A nanobody against bacterial holo-[acyl-carrier-protein] synthase

The starting design was a nanobody of 113 residues that sat against a largely helical face of bacterial holo-[acyl-carrier-protein] synthase, mainly through its CDR1 and CDR2 loops.

The target sequence: MVVGVGIDICENDRISEMLGKYKERFLNRVFTPEEVSYCLKKKDPIPHLAARFAVKEAFIKALGMRRDLTISYRDVGLKGSEGKKDIHVTGKLAEMLETKTVSSVHFSISHARDYSNACVILERG

The starting nanobody, numbered sequentially along its chain: QVQLQESGGGLVQPGGSLRLSCAASGTISPRNDLGWYRQAPGKERELVASISSVDLTDYAESVEGRFTISRDNVKNTLYLQMNSLKPEDTAMYYCRDENTKSWGQGTQVTVSS

The predicted pose of the binder on its target:
């Protein structure tokens, strides 16, 4: 049974602006070390960072959470390499998955020239 | 159309505290960058504090450690907690949505003994 659906569209330029203004503060606030390492190896890291940001936002929306709660964006992220990426959830967000009895988390990401997006589906049973 | 309205200003003694609020009519996107500005008579408007879409904050050197910017996305409200107020903090305070370039009308803060 689907118990949550979230979608997010992220402008690549907004990620570029935040990275330019905040540099390491932005990377360390939002992304796991693994996500940073993976994305910074790309010729153009921005769409990859934007896609991962969109995953985090889509996940939070799928849970039905407001951003005013004490949430770490680093508590949800992608792990793995091209073609074998998995969504990894820890901390407060993992506790919420247990509270909602979520058994499966599904995601998909896509890139366009100016935008990156993600969809997250939460299932029970 | 987003309209911004500041409140919480007033007269306070040096060392006192005030909390400014900026309410939005309409929906503020959680992805917007927001800021507090101030303008004293005869001076240019200056940035006091900013908060990014991911809650990274910056402060003017003159207010760092004394002022705290925050937001409540449920209430569509931006806050500025001002502690240890000094006469030099006397100004009209404005909130701004940095993405839409929208300004509020301002709220007066006066610090005098």
């Amino acid at each position: 049974m689907v118990v949550g659906v979230g979608i997010d569209i992220c402008e690549n330029d907004r990620i570029s602006e935040m990275l330019g203004k905040y540099k390491e503060r932005f990377l360390n606030r939002v992304f796991t070390p693994e996500e940073v390492s993976y994305c910074l190896k790309k010729k153009d890291p921005i769409p990859h960072l934007a896609a991962r940001f969109a995953v985090k936002e889509a996940f939070i929306k799928a849970l039905g959470m407001r951003r005013d709660l004490t949430i770490s964006y680093r508590d949800v992220g992608l792990k793995g390499s091209e073609g074998k990426k998995d969504i990894h959830v820890t901390g407060k967000l993992a506790e919420m998955l247990e509270t909602k009895t979520v058994s499966s988390v599904h995601f998909s990401i896509s890139h366009a020239r100016d935008y990156s997006n993600a969809c997250v589906i939460l299932e029970r049973g | 159309q987003v309209q911004l309205q500041e409140s919480g200003g007033g007269l306070v003694q040096p060392g006192g505290s005030l909390r400014l609020s900026c309410a939005a009519s309409g929906t503020i996107s959680p992805r917007n960058d927001l800021g507090w500005y101030r303008q004293a008579p005869g001076k240019e408007r200056e940035l006091v504090a900013s908060i990014s879409s991911v809650d990274l904050t910056d402060y003017a050197e003159s207010v760092e450690g004394r002022f705290t910017i925050s937001r409540d996305n449920v209430k569509n409200t931006l806050y500025l907690q001002m502690n240890s107020l000094k006469p030099e903090d006397t100004a009209m305070y404005y909130c701004r949505d940095e993405n839409t370039k929208s300004w509020g009308q301002g709220t007066q803060v006066t610090v005098s003994s």

Every structure and outcome here was computed rather than measured, and each effect came from comparing predicted interfaces.

In CDR2, the binder's Val54 and Leu56 lay against a patch formed by the target's Tyr22, Phe26, Val30, Phe53 and Tyr73, together with Arg25 and Arg29. The binder's Asp58 formed a salt bridge with that Arg25. From CDR1, Arg31 reached the backbone of target Ile9 in a strand, while the nearby framework met the target loop around Arg66. Each design was compared with its parent, the best design up to that point.

The first design, Asp33Glu/Ser52Arg, was predicted to fall far below the parent. In the binder, Asp33 of CDR1 had made no steady contact, and Ser52 of CDR2 had rested against target Tyr22. Afterwards the nanobody could not be placed with confidence. A long arginine may have crowded the space of a small serine, but the substitutions could not be judged separately.

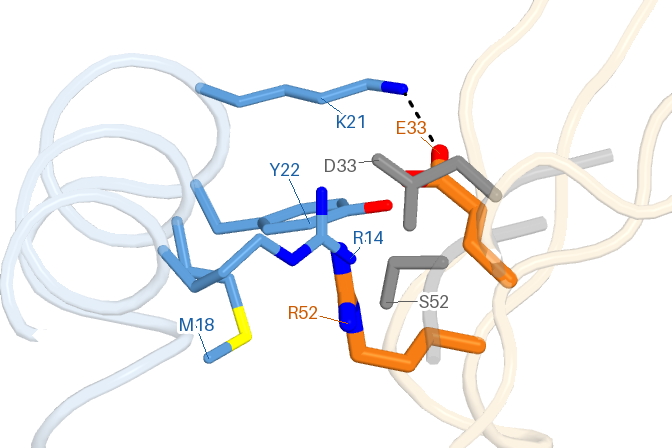
Ser52Arg and Asp33Glu near target Arg14, Met18, Lys21 and Tyr22, with old side chains in gray, new ones in orange and target residues in blue. Here and below, any dashes link polar atoms that lie close in one sampled model; the text counts only contacts that most of the models share.

With Ser53Asp, predicted binding held steady. This CDR2 serine had only grazed the target's Arg14, Met18 and Tyr73. Aspartate formed a salt bridge with Arg14, but the backbone of binder Arg31 lost its hydrogen bond to the same residue. One polar interaction seemed to have been traded for another, and the parent was kept.

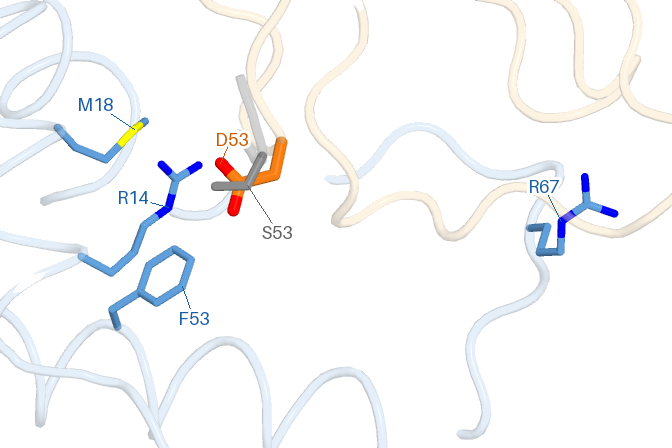
Ser53Asp beside target Arg14, Met18, Phe53 and Arg67.

Carrying Ser53Arg/Asp58Glu, the binder was expected to attach about as firmly as before. The new arginine lay against target Arg14, Met18 and Phe53 and paired with Glu57, although it also brought positive charge close to Arg14. Binder Glu58 left target Arg25 for Lys21 and Tyr22. Target Arg14 gained a salt bridge with binder Asp33 and lost the backbone hydrogen bond from Arg31. These gains and costs may have cancelled, and neither substitution was retained.

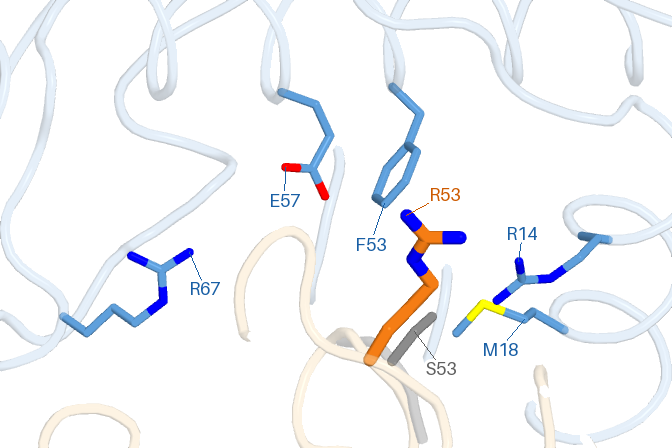
Ser53Arg among target Arg14, Met18, Phe53, Glu57 and Arg67.

In this binder, Pro30Glu/Thr57Tyr left modelled binding essentially unaltered. In CDR1, the proline's contact with target Arg67 gave way to a salt bridge from glutamate to Arg66. Binder position 57 bonded to target Arg25 through its backbone, which tyrosine could do as well as threonine. Exposed salt bridges compete with water, which may be why the new one brought no evident benefit. The parent stayed.

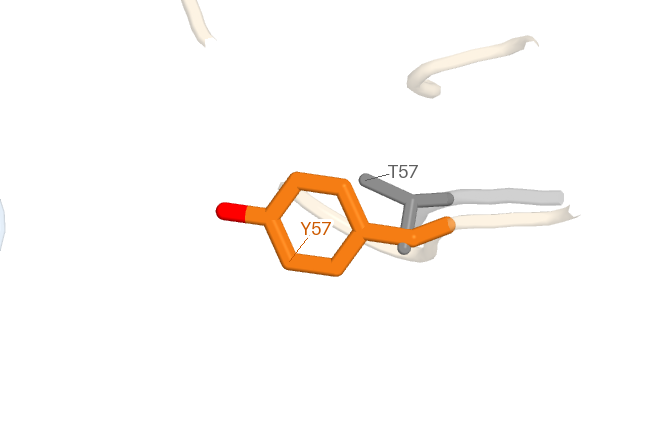
Thr57Tyr, with no target residue close enough to be drawn.

Our calculations indicated that Ser53Phe strongly favored complex formation. Where serine had hardly reached the target, the ring settled against Arg14, Met18 and the target's own Phe53. The binder's Asp33 also gained a salt bridge to Arg14, and its Ser52 came against Met18. I inferred that this was an underfilled, largely nonpolar hollow. Arginine had reached the same residues, but phenylalanine could cover them without bringing in a charge. This design became the parent.

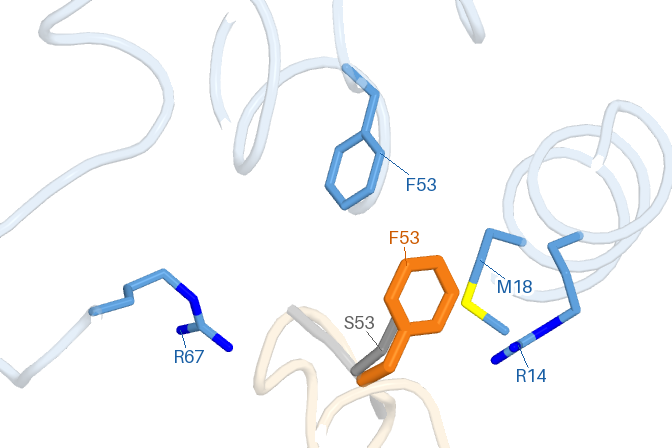
Ser53Phe with target Arg14, Met18, Phe53 and Arg67.

As I read the prediction, Asp33Gln was a loss for binding. In the new parent, the aspartate paired with target Arg14, whereas the neutral glutamine merely brushed Lys21. Binder Arg31 also lost its hydrogen bond to target Ile9 and now had the like charge of Arg14 nearby. Glutamine apparently gave up a useful contact without supplying a replacement, and it was dropped.

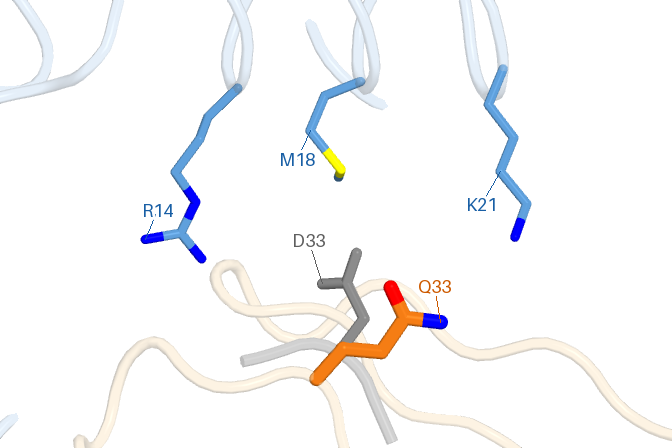
Asp33Gln near target Arg14, Met18 and Lys21.

The computed comparison placed Ser52Ile/Phe53Tyr far below the parent. The binder's serine had lain against target Met18 and Tyr22, and its phenylalanine had filled the neighboring hollow. With both enlarged, no reliable binding arrangement emerged. Either the branched isoleucine or the tyrosine hydroxyl could have spoiled a close fit.

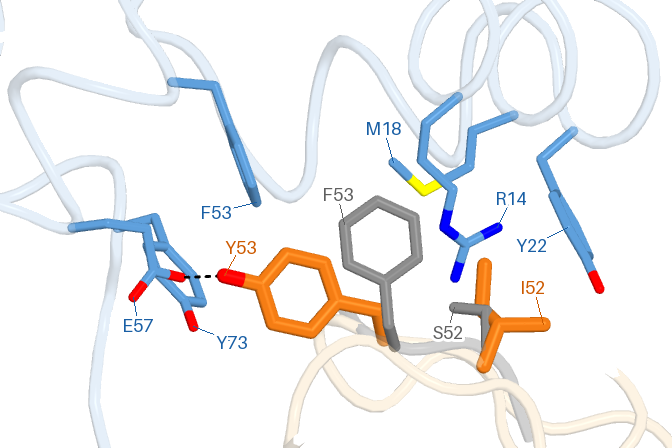
Ser52Ile and Phe53Tyr amid target Arg14, Met18, Tyr22, Phe53, Glu57 and Tyr73.

With Asp58Val, predicted binding weakened. This CDR2 position lost its salt bridge to target Arg25 and instead leaned on Tyr22. A short hydrocarbon side chain probably suited this edge of the site, beside target Lys21 and Arg25, less well than a polar one. Aspartate stayed.

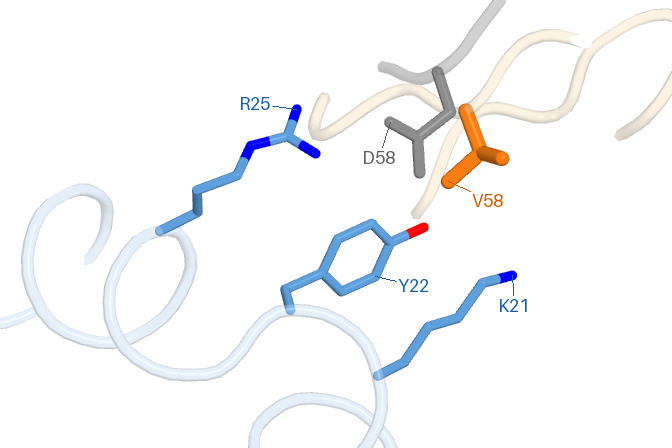
Asp58Val beside target Lys21, Tyr22 and Arg25.

Carrying Asp33Leu/Leu56Glu, the binder was expected to attach far less firmly. Binder Leu33 gave up the salt bridge to target Arg14 and rested on Lys21. In CDR2, Glu56 formed salt bridges with target Arg25 and Arg29, but lost the contact that leucine had made with Phe26. I suspected that a carboxylate was a poor exchange for hydrocarbon over this aromatic patch, even with arginines around it. The change at position 33 could also have contributed, and both were discarded.

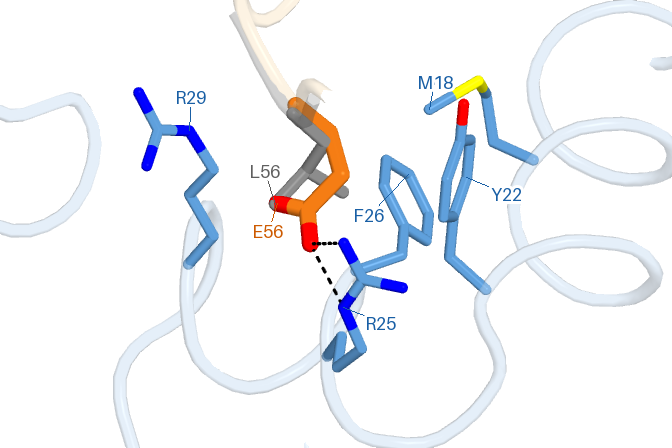
Leu56Glu with target Met18, Tyr22, Arg25, Phe26 and Arg29.

In this binder, Phe53Tyr/Leu56Thr sharply reduced modelled binding. The original side chains had covered the target from Met18 and Phe53 across to Tyr22 and Phe26, and without them the position of the nanobody became uncertain. Both substitutions put a hydroxyl into a nonpolar contact, and threonine also shortened the reach. Tyrosine at 53 had now appeared in two unsuccessful pairs, which made it a suspect, though it was never tested alone.

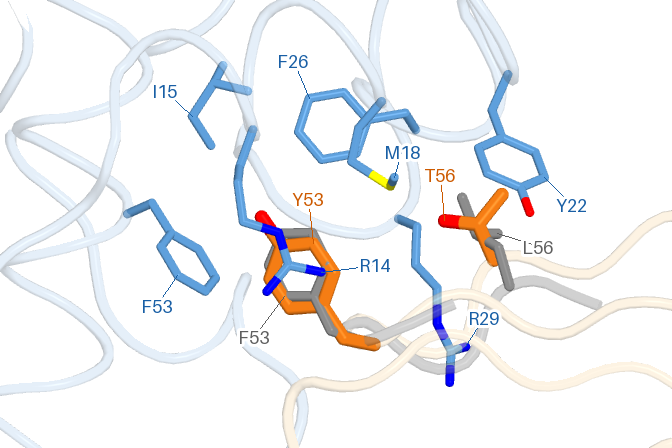
Phe53Tyr and Leu56Thr near target Arg14, Met18, Tyr22, Phe26, Arg29 and Phe53.

Our calculations indicated that Arg31Tyr disfavored complex formation. In the parent, this CDR1 arginine formed a salt bridge with target Asp8 and hydrogen bonds with Ile9 and Arg14, despite lying near the positive Lys61. Tyrosine lost these and lay against target Arg67 instead. A new backbone hydrogen bond from binder Asn73 to target Arg66 did not compensate. Arginine's reach and charge seemed to suit the target's strand, and it was retained.

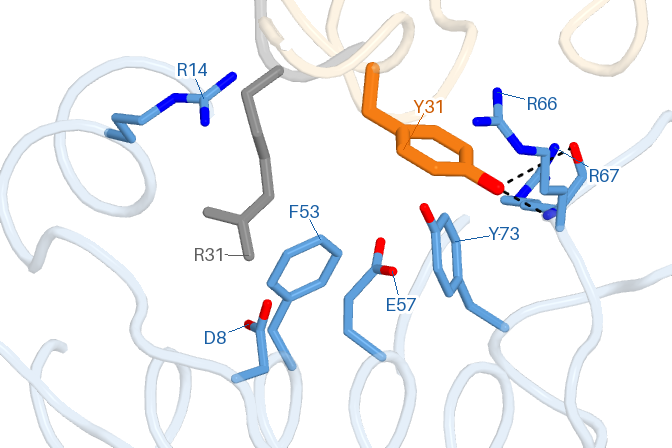
Arg31Tyr with target Asp8, Arg14, Phe53, Glu57, Arg66 and Arg67.

To my eye, Ser52Thr/Asp58Gln was a non-event for predicted binding. Threonine kept the serine's contacts with target Met18 and Tyr22. Glutamine, like valine earlier, exchanged the salt bridge to target Arg25 for contact with Tyr22, yet this design held level. The bridge was therefore not indispensable. Perhaps a polar side chain sufficed at 58, or perhaps threonine offset a loss. The parent was unchanged.

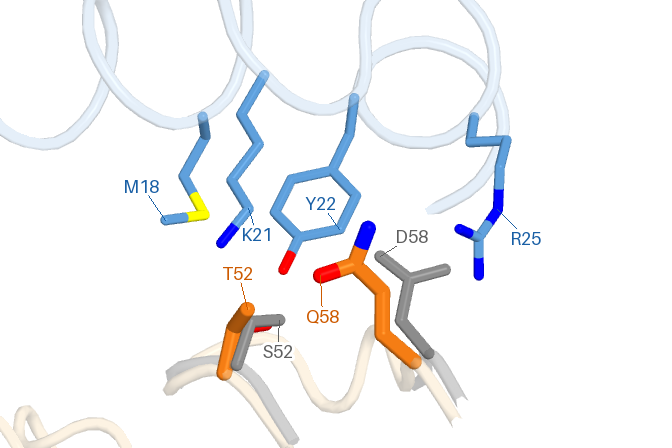
Ser52Thr and Asp58Gln beside target Met18, Lys21, Tyr22 and Arg25.

The prediction for Ser52Gln placed it below the parent. Glutamine gained a hydrogen bond to target Tyr22 but lost the serine's contact with Met18. Taken with the arginine, isoleucine and threonine designs, this suggested that binder position 52 had room for only a small side chain. Serine remained.

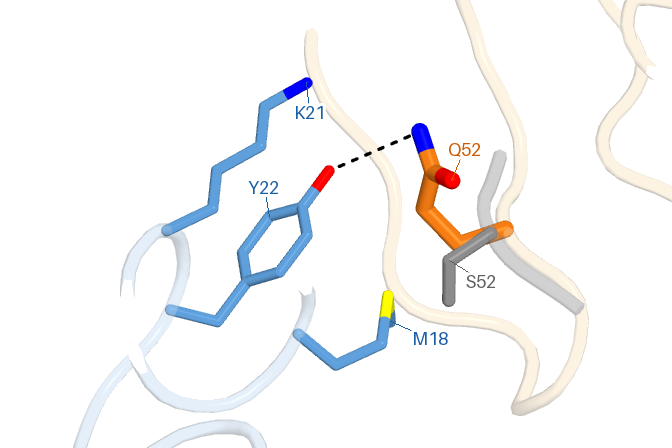
Ser52Gln near target Met18, Lys21 and Tyr22.

With Asp33Ile/Asp55Glu, predicted binding improved. Isoleucine gave up the salt bridge to target Arg14 but lay against Met18 and Lys21, whereas leucine and glutamine there had reached only Lys21. In CDR2, the longer Glu55 kept the aspartate's salt bridge to target Arg67 and added one to Arg29. The binder's Arg31 also came against target Arg14, and its Val54 shifted from target Phe53 toward Arg29. Either the nonpolar contact or the extra charge pairing could have produced the gain, and the pair went forward together as the new parent.

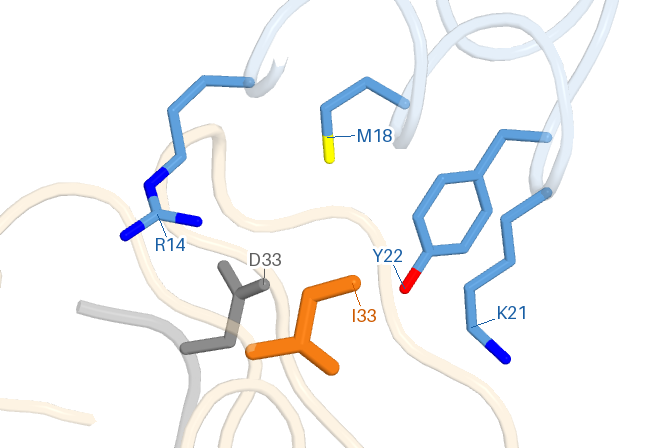
Asp33Ile with target Arg14, Met18, Lys21 and Tyr22.

Carrying Arg31Tyr/Thr57Glu, the binder was expected to attach much less firmly. This time tyrosine stayed by the target's strand, hydrogen bonding to Asp8 and Ile9 and touching Cys10, Arg14 and Phe53, but it could not form a salt bridge with Asp8. Binder Glu57 kept the backbone bond to target Arg25, while Glu55 lost its bridge to Arg67. The direction agreed with the earlier result for Arg31Tyr alone, although the contacts did not clearly explain the size of the drop. Neither substitution was kept.

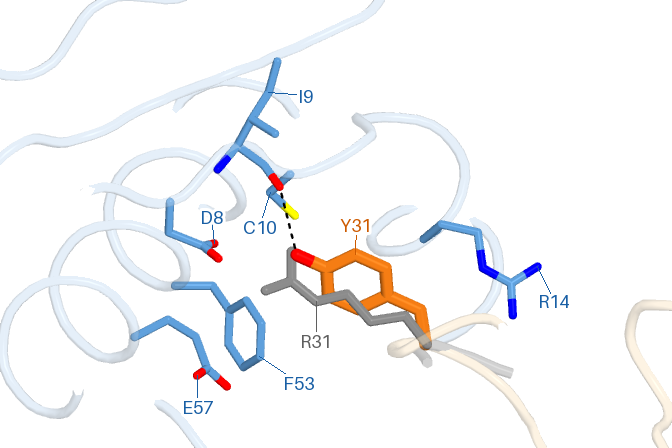
Arg31Tyr beside target Asp8, Ile9, Cys10, Arg14, Phe53 and Glu57.

In this binder, Asn99Ile made no appreciable difference to modelled binding. This CDR3 position exchanged a hydrogen bond with target Glu17 for nonpolar contact with Arg14, and binder Glu55 came against target Leu69. It looked like an even trade, and asparagine stayed.

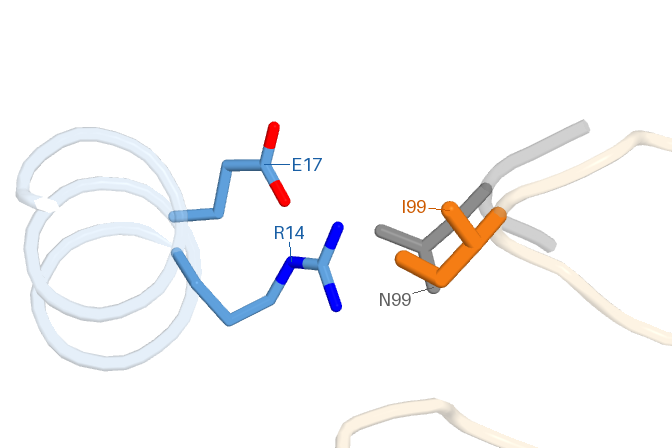
Asn99Ile near target Arg14 and Glu17.

The best design overall thus carried Asp33Ile/Ser53Phe/Asp55Glu. It was predicted to bind far better than the starting nanobody, with a confidently modelled interface.

Its sequence: QVQLQESGGGLVQPGGSLRLSCAASGTISPRNILGWYRQAPGKERELVASISFVELTDYAESVEGRFTISRDNVKNTLYLQMNSLKPEDTAMYYCRDENTKSWGQGTQVTVSS

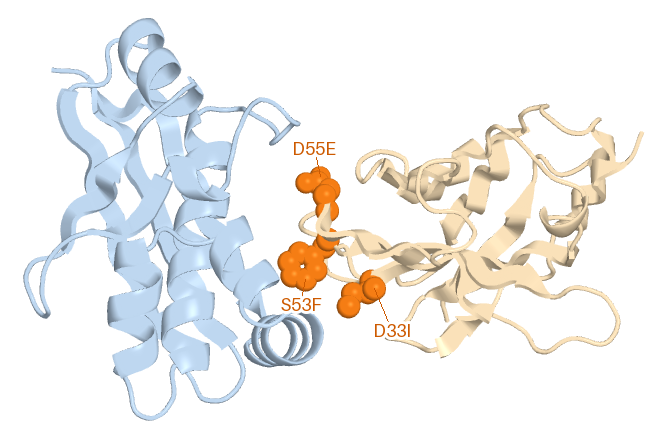
The whole final complex, with the target in pale blue, the binder in pale orange and the side chains that differ from the start as orange spheres.

For this target, the predictions favored a nonpolar CDR2 core with charged and polar residues around it. The clearest preference was phenylalanine at binder position 53, against the target's Met18 and Phe53. Val54, which was never varied, and Leu56 covered the patch around target Phe26, and a small serine or threonine fitted at 52. Around that core, the favored binder had Arg31 reaching target Asp8 and Ile9, and a polar residue such as aspartate at 58. Ile33 against target Met18 and Glu55 between target Arg29 and Arg67 were favored as a pair. Binder positions 30 and 99 appeared more permissive, and 57 made its contact through the backbone.

The predictions argued against a long side chain at 52, glutamine at 33, tyrosine at 31 and valine at 58. Less certainly, since these were seen only in pairs, they argued against tyrosine at 53 and polar replacements for Leu56. Although the site was rich in arginine, adding a salt bridge was not enough by itself, and the largest predicted gain came from filling a nonpolar hollow.